# Pairing a minibinder with the charged surface of uS9

How can a small protein hold on to a surface crowded with arginine and lysine? Their charged tips are well solvated and their long stems are flexible, so a partner must pay both for displacing water and for restricting motion. This is the problem posed by small ribosomal subunit protein uS9 from the Parcubacteria group, at a site where several strands lie between a helix and basic loops.

The target sequence is: MTTPTKTTAAKSKYLEAVGRRKRATARVRLTSATKNSYLVNSQSLKDYFKLESLTKIATRPLDQLEGAGHYSVSVKTAGGGIAAQAEAMSLGIARALVKADAEFKPALKRLSFLTRDSREKERRKFGLKKARKAPQWSKR

The starting design, a helical minibinder of 73 residues, is: NERLRNLLYELIYYMREYPIAAEQFEIYVKWYEEDGDLPSLEEVEYFVEEYGITSEDVEEVLAEIREVYAALQ

In silico complex, binder last:
């Protein structure tokens, strides 16, 4: 009783990217569809985020990118506050869209959906603070 | 792939000096365990790069992870 379609549907159906903001992480998976739809932690956008402003932040890259096509968007998110999670989801969608078509990258950068500045702040915070703390913290 | 899973958890361990990054990466790995799927190498590397991690232990584990992904091709 083998079904001829089970393995085909599983192995190449989605484009995936992770987005992060502060302490929040979002794993975004895009599957081609006839209309945009969203599931966040198995809930609707409204049920999960509660605030329309947050749902708009989360979905802006797909809403504002001309010619993006339509996707069923599945998101797992955790960590941080709900606003940070919406921003993490936004970045994940943007990165996944770049994987769908590299021609989207210039437009997504222009709209500021592909920011990476948090990397520099984290590196300075961990590296510099750790390296200088022991000799400089003998303060007294 | 049990070998890859073990390497990903080893990476989490060596990231412990960066506790936010380690916590975030562990959550990410656990999502793949739930799905029975594999993270892409690109996303694993992106995760490490985003926090600017410069540990020799992390780089060694990443090198082994890259070898596992190369063998899967």
């Amino acid at each position: 009783m083998t079904t001829p379609t089970k393995t085909t549907a599983a192995k190449s159906k989605y484009l995936e990217a992770v987005g992060r903001r502060k302490r929040a992480t979002a794993r975004v998976r895009l599957t081609s569809a006839t209309k945009n739809s969203y599931l966040v932690n198995s809930q609707s956008l409204k049920d999960y985020f509660k605030l329309e402003s947050l749902t708009k932040i989360a979905t802006r890259p797909l809403d504002q990118l001309e010619g993006a096509g339509h996707y069923s968007v599945s998101v797992k998110t955790a960590g941080g506050g709900i606003a940070a999670q919406a921003e993490a989801m936004s970045l994940g969608i943007a990165r996944a869209l770049v994987k769908a078509d590299a021609e989207f990258k210039p437009a997504l950068k222009r709209l500021s959906f592909l920011t990476r500045d948090s990397r520099e702040k984290e590196r300075r915070k961990f590296g510099l603070k750790k390296a200088r703390k022991a000799p400089q913290w003998s303060k007294r | 792939n049990e070998r890859l899973r073990n390497l990903l958890y080893e990476l989490i361990y060596y990231m412990r000096e960066y506790p936010i990054a380690a916590e975030q990466f562990e959550i990410y790995v656990k999502w793949y365990e739930e799905d029975g799927d594999l993270p892409s190498l690109e996303e694993v590397e992106y995760f490490v790069e985003e926090y600017g991690i410069t540990s020799e232990d992390v780089e060694e584990v990443l090198a082994e992870i890259r070898e596992v992904y190369a063998a899967l091709q």

All structures and binding outcomes here are computed predictions, not laboratory measurements. Each trial edits the best binder so far, called the parent sequence, and edits carry forward only when they improve predicted binding.

## Helix 2 and the target's strands

Trial 1 changes Trp31 to Glu. Versus the parent sequence, this variant is probably a far weaker binder. In the parent, the indole reaches from helix 2 across target Thr25, Ala26, Arg27, Lys76, Thr77 and Ala78. The variant cannot be placed reliably, which suggests that a carboxylate is no substitute for broad packing, even near positive charges.

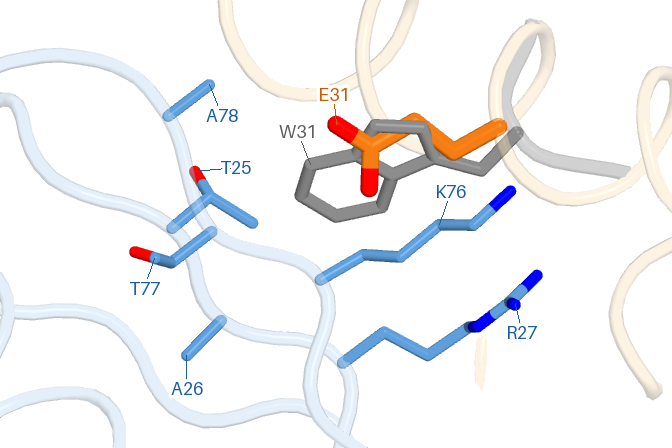
Trp31 to Glu, overlaid on the parent's pose, with the old side chain gray, the new one orange, and target residues including Thr25, Arg27 and Lys76 blue. The close-ups each come from a single predicted structure, whose polar contacts are dashed; the description keeps to bonds found in a majority of the models.

With Asp35 to Met, in trial 2, predicted binding goes down sharply. This helix 2 aspartate forms salt bridges with target Arg27, Arg29 and Lys76. Methionine offers that cluster no countercharge, a likely reason why no convincing complex emerges.

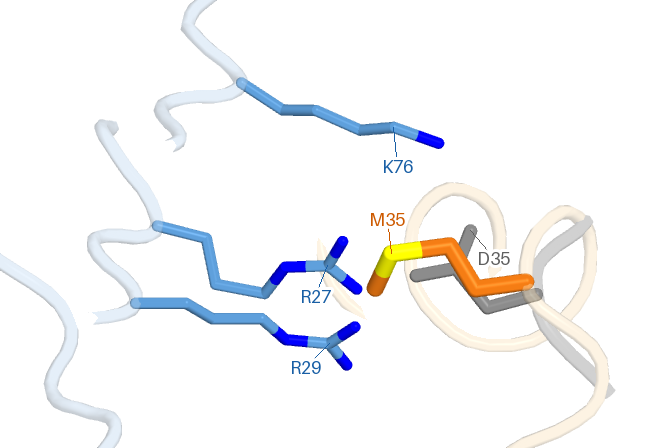
Asp35 to Met, overlaid on the parent's pose beside target Arg27, Arg29 and Lys76.

The bottom line on trial 3, Ile20 to Glu, is that modelled binding is essentially unaffected. Early in helix 2, packing against target Arg23 gives way to a salt bridge with it. The new carboxylate also sits near target Glu122, so attraction and repulsion may cancel.

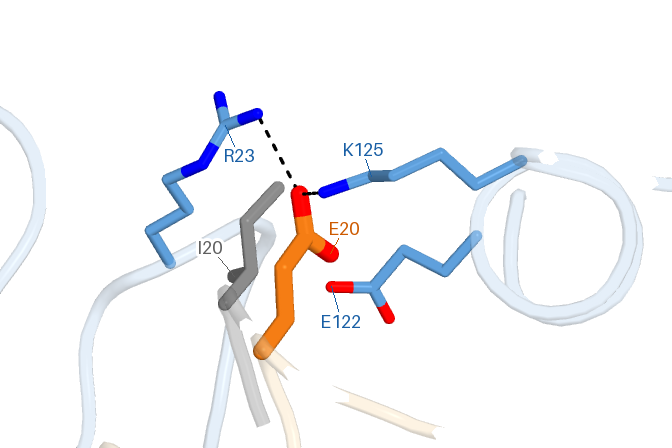
Ile20 to Glu, with target Arg23, Glu122 and Lys125.

Trial 4 combines Ile20 to His, Trp31 to Leu and Glu43 to Asp, and the verdict is reduced predicted binding. The parent's Glu43, on helix 3, hydrogen-bonds to the backbone of target Val18 and pairs with target Arg95 and Lys99. A shorter acid may not reach them all, and leucine covers less surface than tryptophan, but the variant's pose is uncertain and no edit can be singled out.

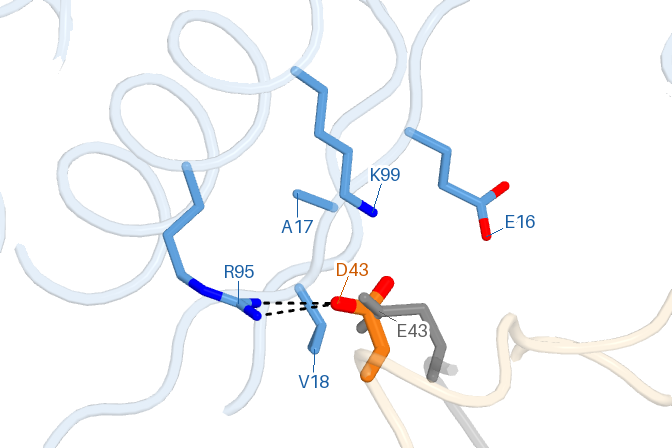
Glu43 to Asp, with target residues including Val18, Arg95 and Lys99.

Trial 5, Tyr32 to Asp, probably gives a much weaker binder than the parent sequence. The helix 2 tyrosine lies against target Glu16 and Arg27 and hydrogen-bonds to the glutamate. The variant has no dependable pose; plausibly, aspartate both forfeits the ring's packing and repels that glutamate.

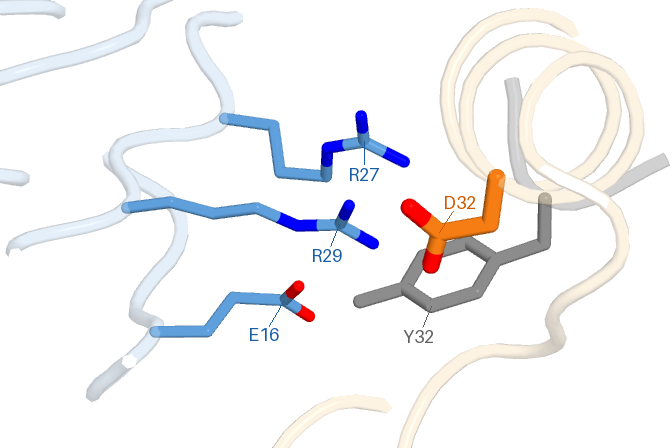
Tyr32 to Asp, overlaid on the parent's pose near target Glu16, Arg27 and Arg29.

## Helix 3 and its basic neighbors

When trial 6 changes Glu42 to Asp, predicted binding goes up. Either acid makes a salt bridge from helix 3 to target Lys99. Elsewhere, binder Tyr18 gains packing against target Arg123, while binder Gln24 loses its hydrogen bond to target Thr25. These contacts do not clearly explain the gain. Asp42 joins the parent sequence.

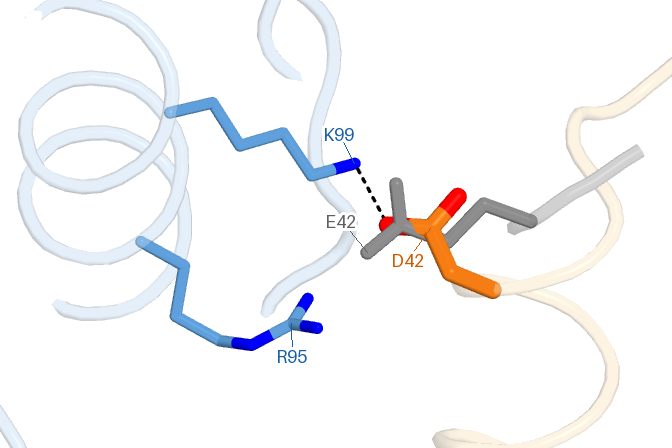
Glu42 to Asp, with target Arg95 and Lys99.

For trial 7, Arg16 to Glu, Trp31 to Glu and Glu50 to Gln, the upshot is far poorer predicted binding. Binder Arg16 only grazes target Arg132, whereas Glu50, on helix 3, has a salt bridge to target Arg116 that glutamine cannot make. No reliable pose emerges. Given trial 1, replacing the tryptophan could be explanation enough.

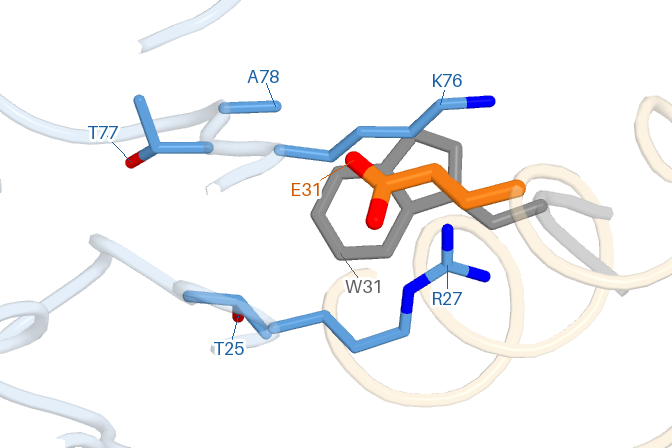
Trp31 to Glu, overlaid on the parent's pose against target Thr25, Arg27, Lys76, Thr77 and Ala78.

The computed verdict on trial 8, Tyr46 to Gln, Tyr51 to Lys and Asp57 to Glu, is reduced binding. The helix 3 tyrosines rest against target Arg95 and Arg20, respectively. In their place, Gln46 finds no lasting partner and Lys51 only brushes target Glu122. Binder Glu43 also loses its bonds to target Val18 and Arg95. These losses seem to outweigh new contacts, including binder Glu57 against target Arg132.

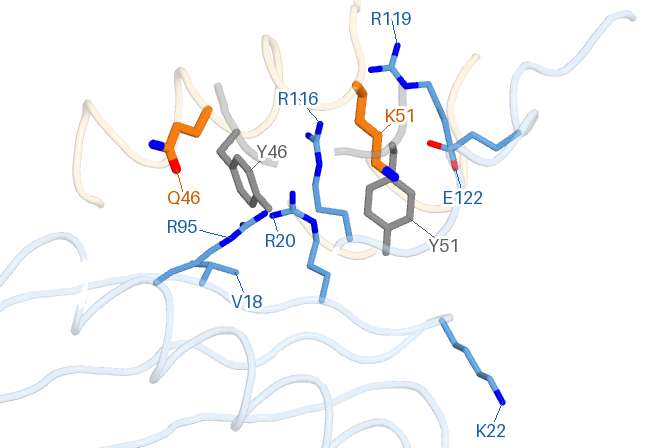
Tyr51 to Lys and Tyr46 to Gln, with target residues including Arg20, Arg95 and Glu122.

## The loops flanking helix 2

Trial 9 makes Tyr18 to Arg, Trp31 to Met and Asp37 to Glu. Compared with the parent sequence, the variant is probably the weaker binder. Binder Tyr18 lies along target Glu122, Arg123 and Arg124, a stretch that arginine hardly touches. Binder Met31 keeps most of the indole's partners but loses target Arg27, and binder Glu37 trades a hydrogen bond to target Tyr14 for a salt bridge to target Arg29. Lost aromatic packing may be responsible, although the whole pose also shifts.

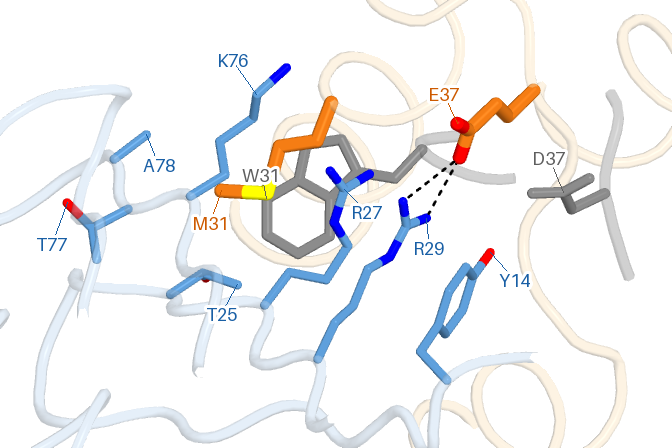
Trp31 to Met and Asp37 to Glu, with target residues including Tyr14, Arg27 and Arg29.

Under trial 10's edits, Glu17 to Asp, Ala21 to Ile and Trp31 to Ala, modelled binding falls steeply. In the parent, Glu17 leans on target Arg124 and Leu128, and Ala21 scarcely meets target Glu122. The variant's placement is unresolved. Shrinking the indole to a methyl group is the likeliest cause, though the other edits may contribute.

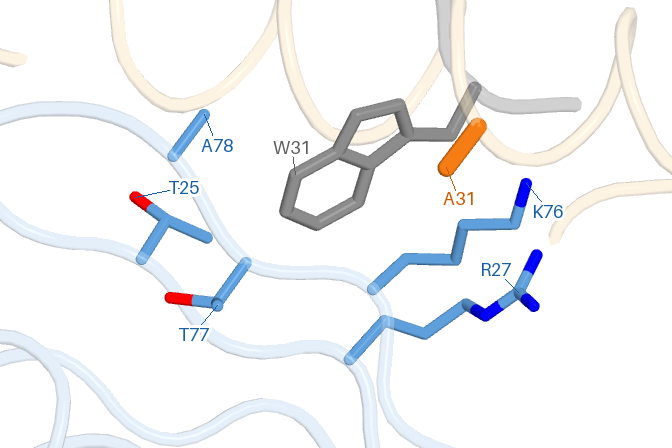
Trp31 to Ala, with target Thr25, Arg27, Lys76, Thr77 and Ala78.

The bottom line on trial 11, Glu34 to Arg, is poorer predicted binding. Near the end of helix 2, the glutamate pairs with target Lys76, while arginine makes no persistent contact. Reversing the charge probably costs attraction and adds repulsion beside the basic strands.

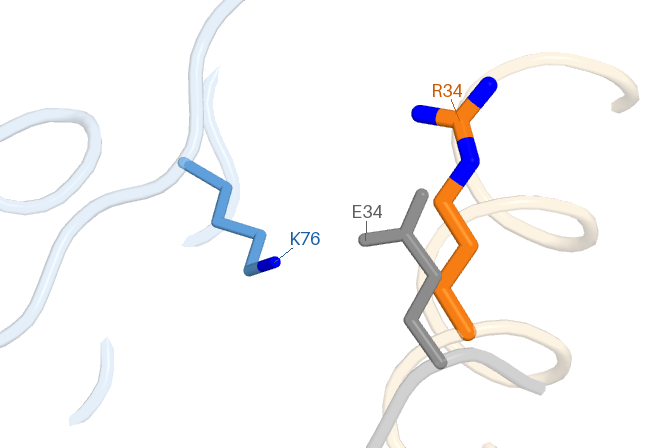
Glu34 to Arg, with target Lys76.

Trial 12 brings Asp37 to Ala, Glu49 to Lys and Glu50 to Ile, and the verdict is greatly reduced predicted binding. In the parent, Asp37 hydrogen-bonds to target Tyr14, Glu50 pairs with target Arg116, and Glu49 has no regular partner. The variant yields no trustworthy complex, perhaps because removing acids and adding a lysine weakens attraction to so positive a surface.

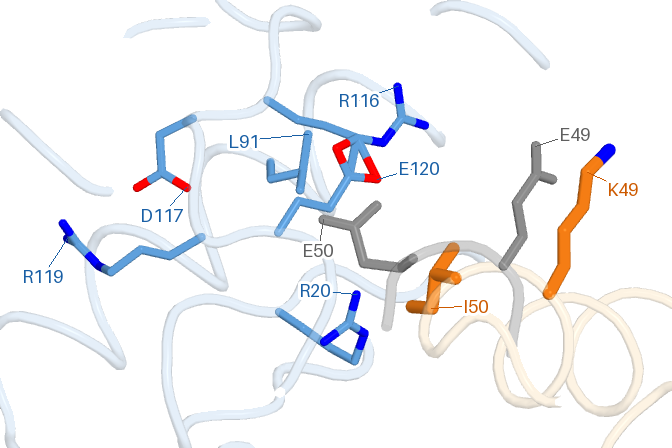
Glu50 to Ile and Glu49 to Lys, with target residues including Arg20, Leu91 and Arg116.

The trial 13 variant, with Arg16 to Trp, Gln24 to Asp and Asp37 to Ile, is expected to bind far more weakly than the parent sequence. From helix 2, Gln24 hydrogen-bonds to the backbone of target Lys22 and Arg23. Aspartate is shorter and lacks the amide's donor group, and isoleucine cannot keep the hydrogen bond to target Tyr14. With no clear pose, either loss is only a candidate cause.

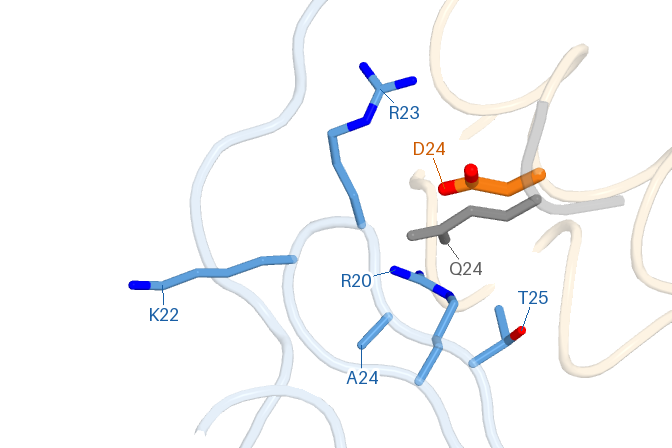
Gln24 to Asp, with target Arg20, Lys22, Arg23, Ala24 and Thr25.

## Helix 1, the target's tail and the central strands

With Tyr13 to Gly, Arg16 to Ser and Trp31 to Gln, in trial 14, predicted binding drops a long way. The parent's Tyr13 sits against Arg132 in the target's tail, which binder Arg16 also skims. Glycine may loosen helix 1, and glutamine probably cannot cover the strands as the indole does. The variant has no settled pose to help separate these effects.

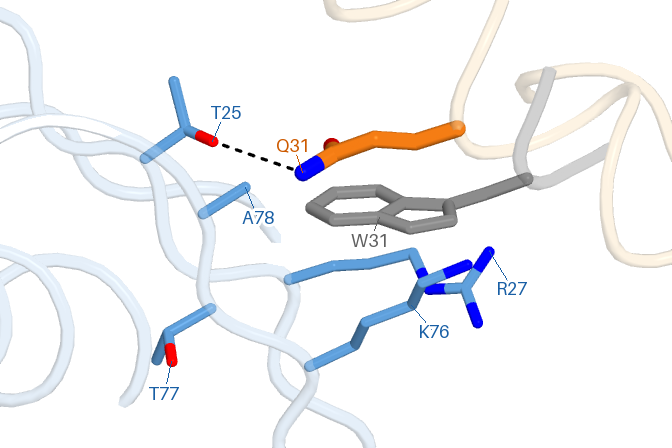
Trp31 to Gln, with target Thr25, Arg27, Lys76, Thr77 and Ala78.

For trial 15, Glu17 to Gly, Asp35 to Glu and Tyr51 to Ala, the upshot is greatly improved predicted binding. At binder loop position 17, packing against target Arg124 and Leu128 gives way to a hydrogen bond between the glycine's backbone and that of target Lys125, perhaps allowed by glycine's flexibility. Binder Glu35 keeps the salt bridges to target Arg27, Arg29 and Lys76, while binder Ala51 gives up most contact with target Arg20.

Elsewhere, binder Tyr32 and the backbone of binder Glu50 gain hydrogen bonds to target Arg29 and Lys121, respectively, while binder Glu34 and Asp37 lose their links to target Lys76 and Tyr14. No edit can be credited alone, and all three enter the parent sequence.

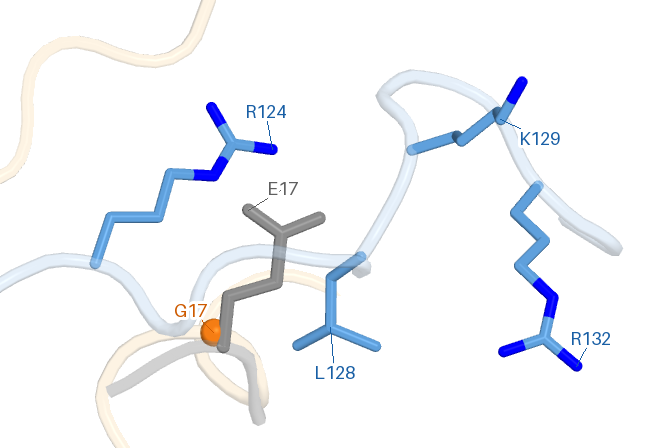
Glu17 to Gly, with target Arg124, Leu128, Lys129 and Arg132.

The verdict on trial 16, Trp31 to Tyr, is reduced modelled binding. Tyrosine still meets target Arg27 and Lys76 but loses target Thr25 and Thr77, and binder Glu50 loses its salt bridge to target Arg116. Aromatic character alone seems insufficient without the indole's breadth.

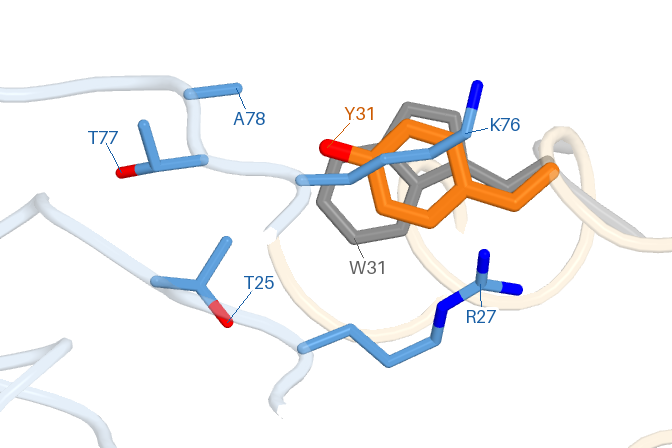
Trp31 to Tyr, with target Thr25, Arg27, Lys76, Thr77 and Ala78.

## The rim of the interface

Trial 17 introduces Ile12 to Val, Ser55 to Asp and Ala71 to Glu. Versus the parent sequence, this variant is probably the stronger binder. Binder positions 12 and 71 make no sustained target contact before or after. In the loop following helix 3, Asp55 forms a salt bridge with target Arg124 where serine had no partner. That bridge and the added negative charge are plausible causes, though neither is isolated. All three edits carry forward.

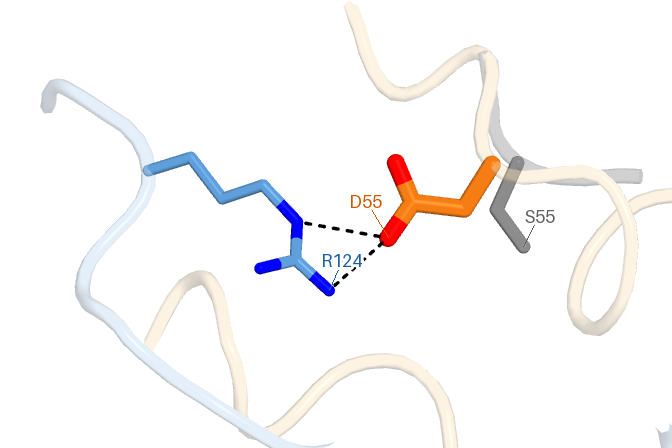
Ser55 to Asp, with target Arg124.

When trial 18 changes Glu26 to Arg, predicted binding stays about where it was. Neither side chain steadily engages the target from this helix 2 position, which may explain the tolerance, although binder Glu23 loses its salt bridge to target Arg23. The parent sequence keeps Glu26.

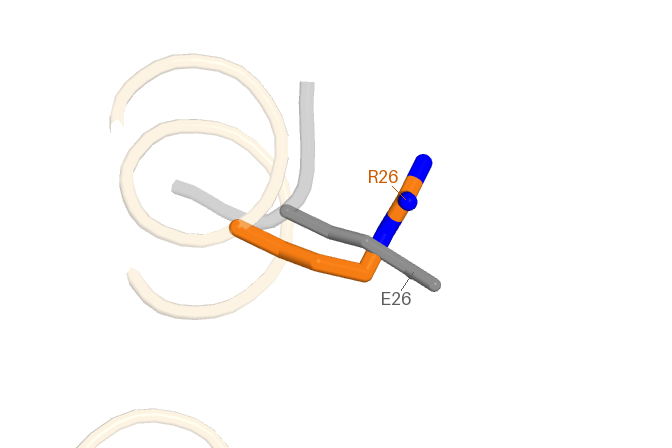
Glu26 to Arg, with no target residue near enough to draw.

## The whole interface

The best design is the trial 17 variant, which carries Ile12 to Val, Glu17 to Gly, Asp35 to Glu, Glu42 to Asp, Tyr51 to Ala, Ser55 to Asp and Ala71 to Glu. It is predicted to bind far better than the starting design, with a confidently modelled interface.

Its sequence is: NERLRNLLYELVYYMRGYPIAAEQFEIYVKWYEEEGDLPSLDEVEYFVEEAGITDEDVEEVLAEIREVYAELQ

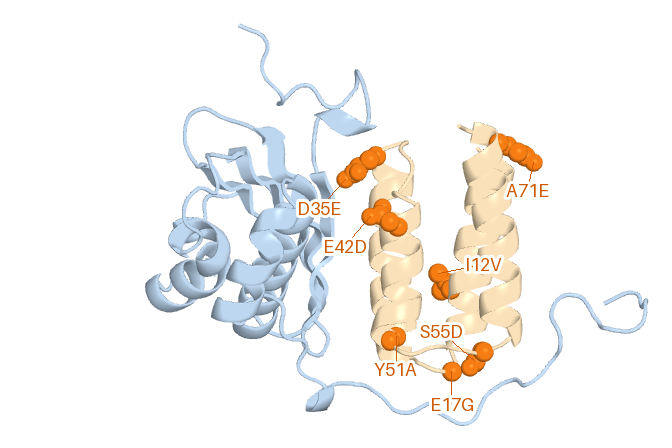
The final complex, with the target pale blue, the binder pale orange, and side chains that differ from the start as orange spheres.

The predictions favor an aromatic center surrounded by acids. On helix 2, they favor tryptophan at 31 to span the strands, tyrosine at 32 to pack and hydrogen-bond beside target Glu16, and a carboxylate at 35 to meet target Arg27, Arg29 and Lys76. On helix 3, aspartate is preferred to glutamate at 42.

Less directly, contacts and combined edits support an amide at binder position 24, aromatic rings at 18, 46 and 47, acids at 43, 50 and 55, and glycine at 17, where the two backbones meet.

The predictions argue against shrinking binder Trp31, neutralizing position 35, placing an acid at 32, or putting a positive charge at 34. Negative charge appears most useful where it faces a basic target residue without also crowding an acidic one.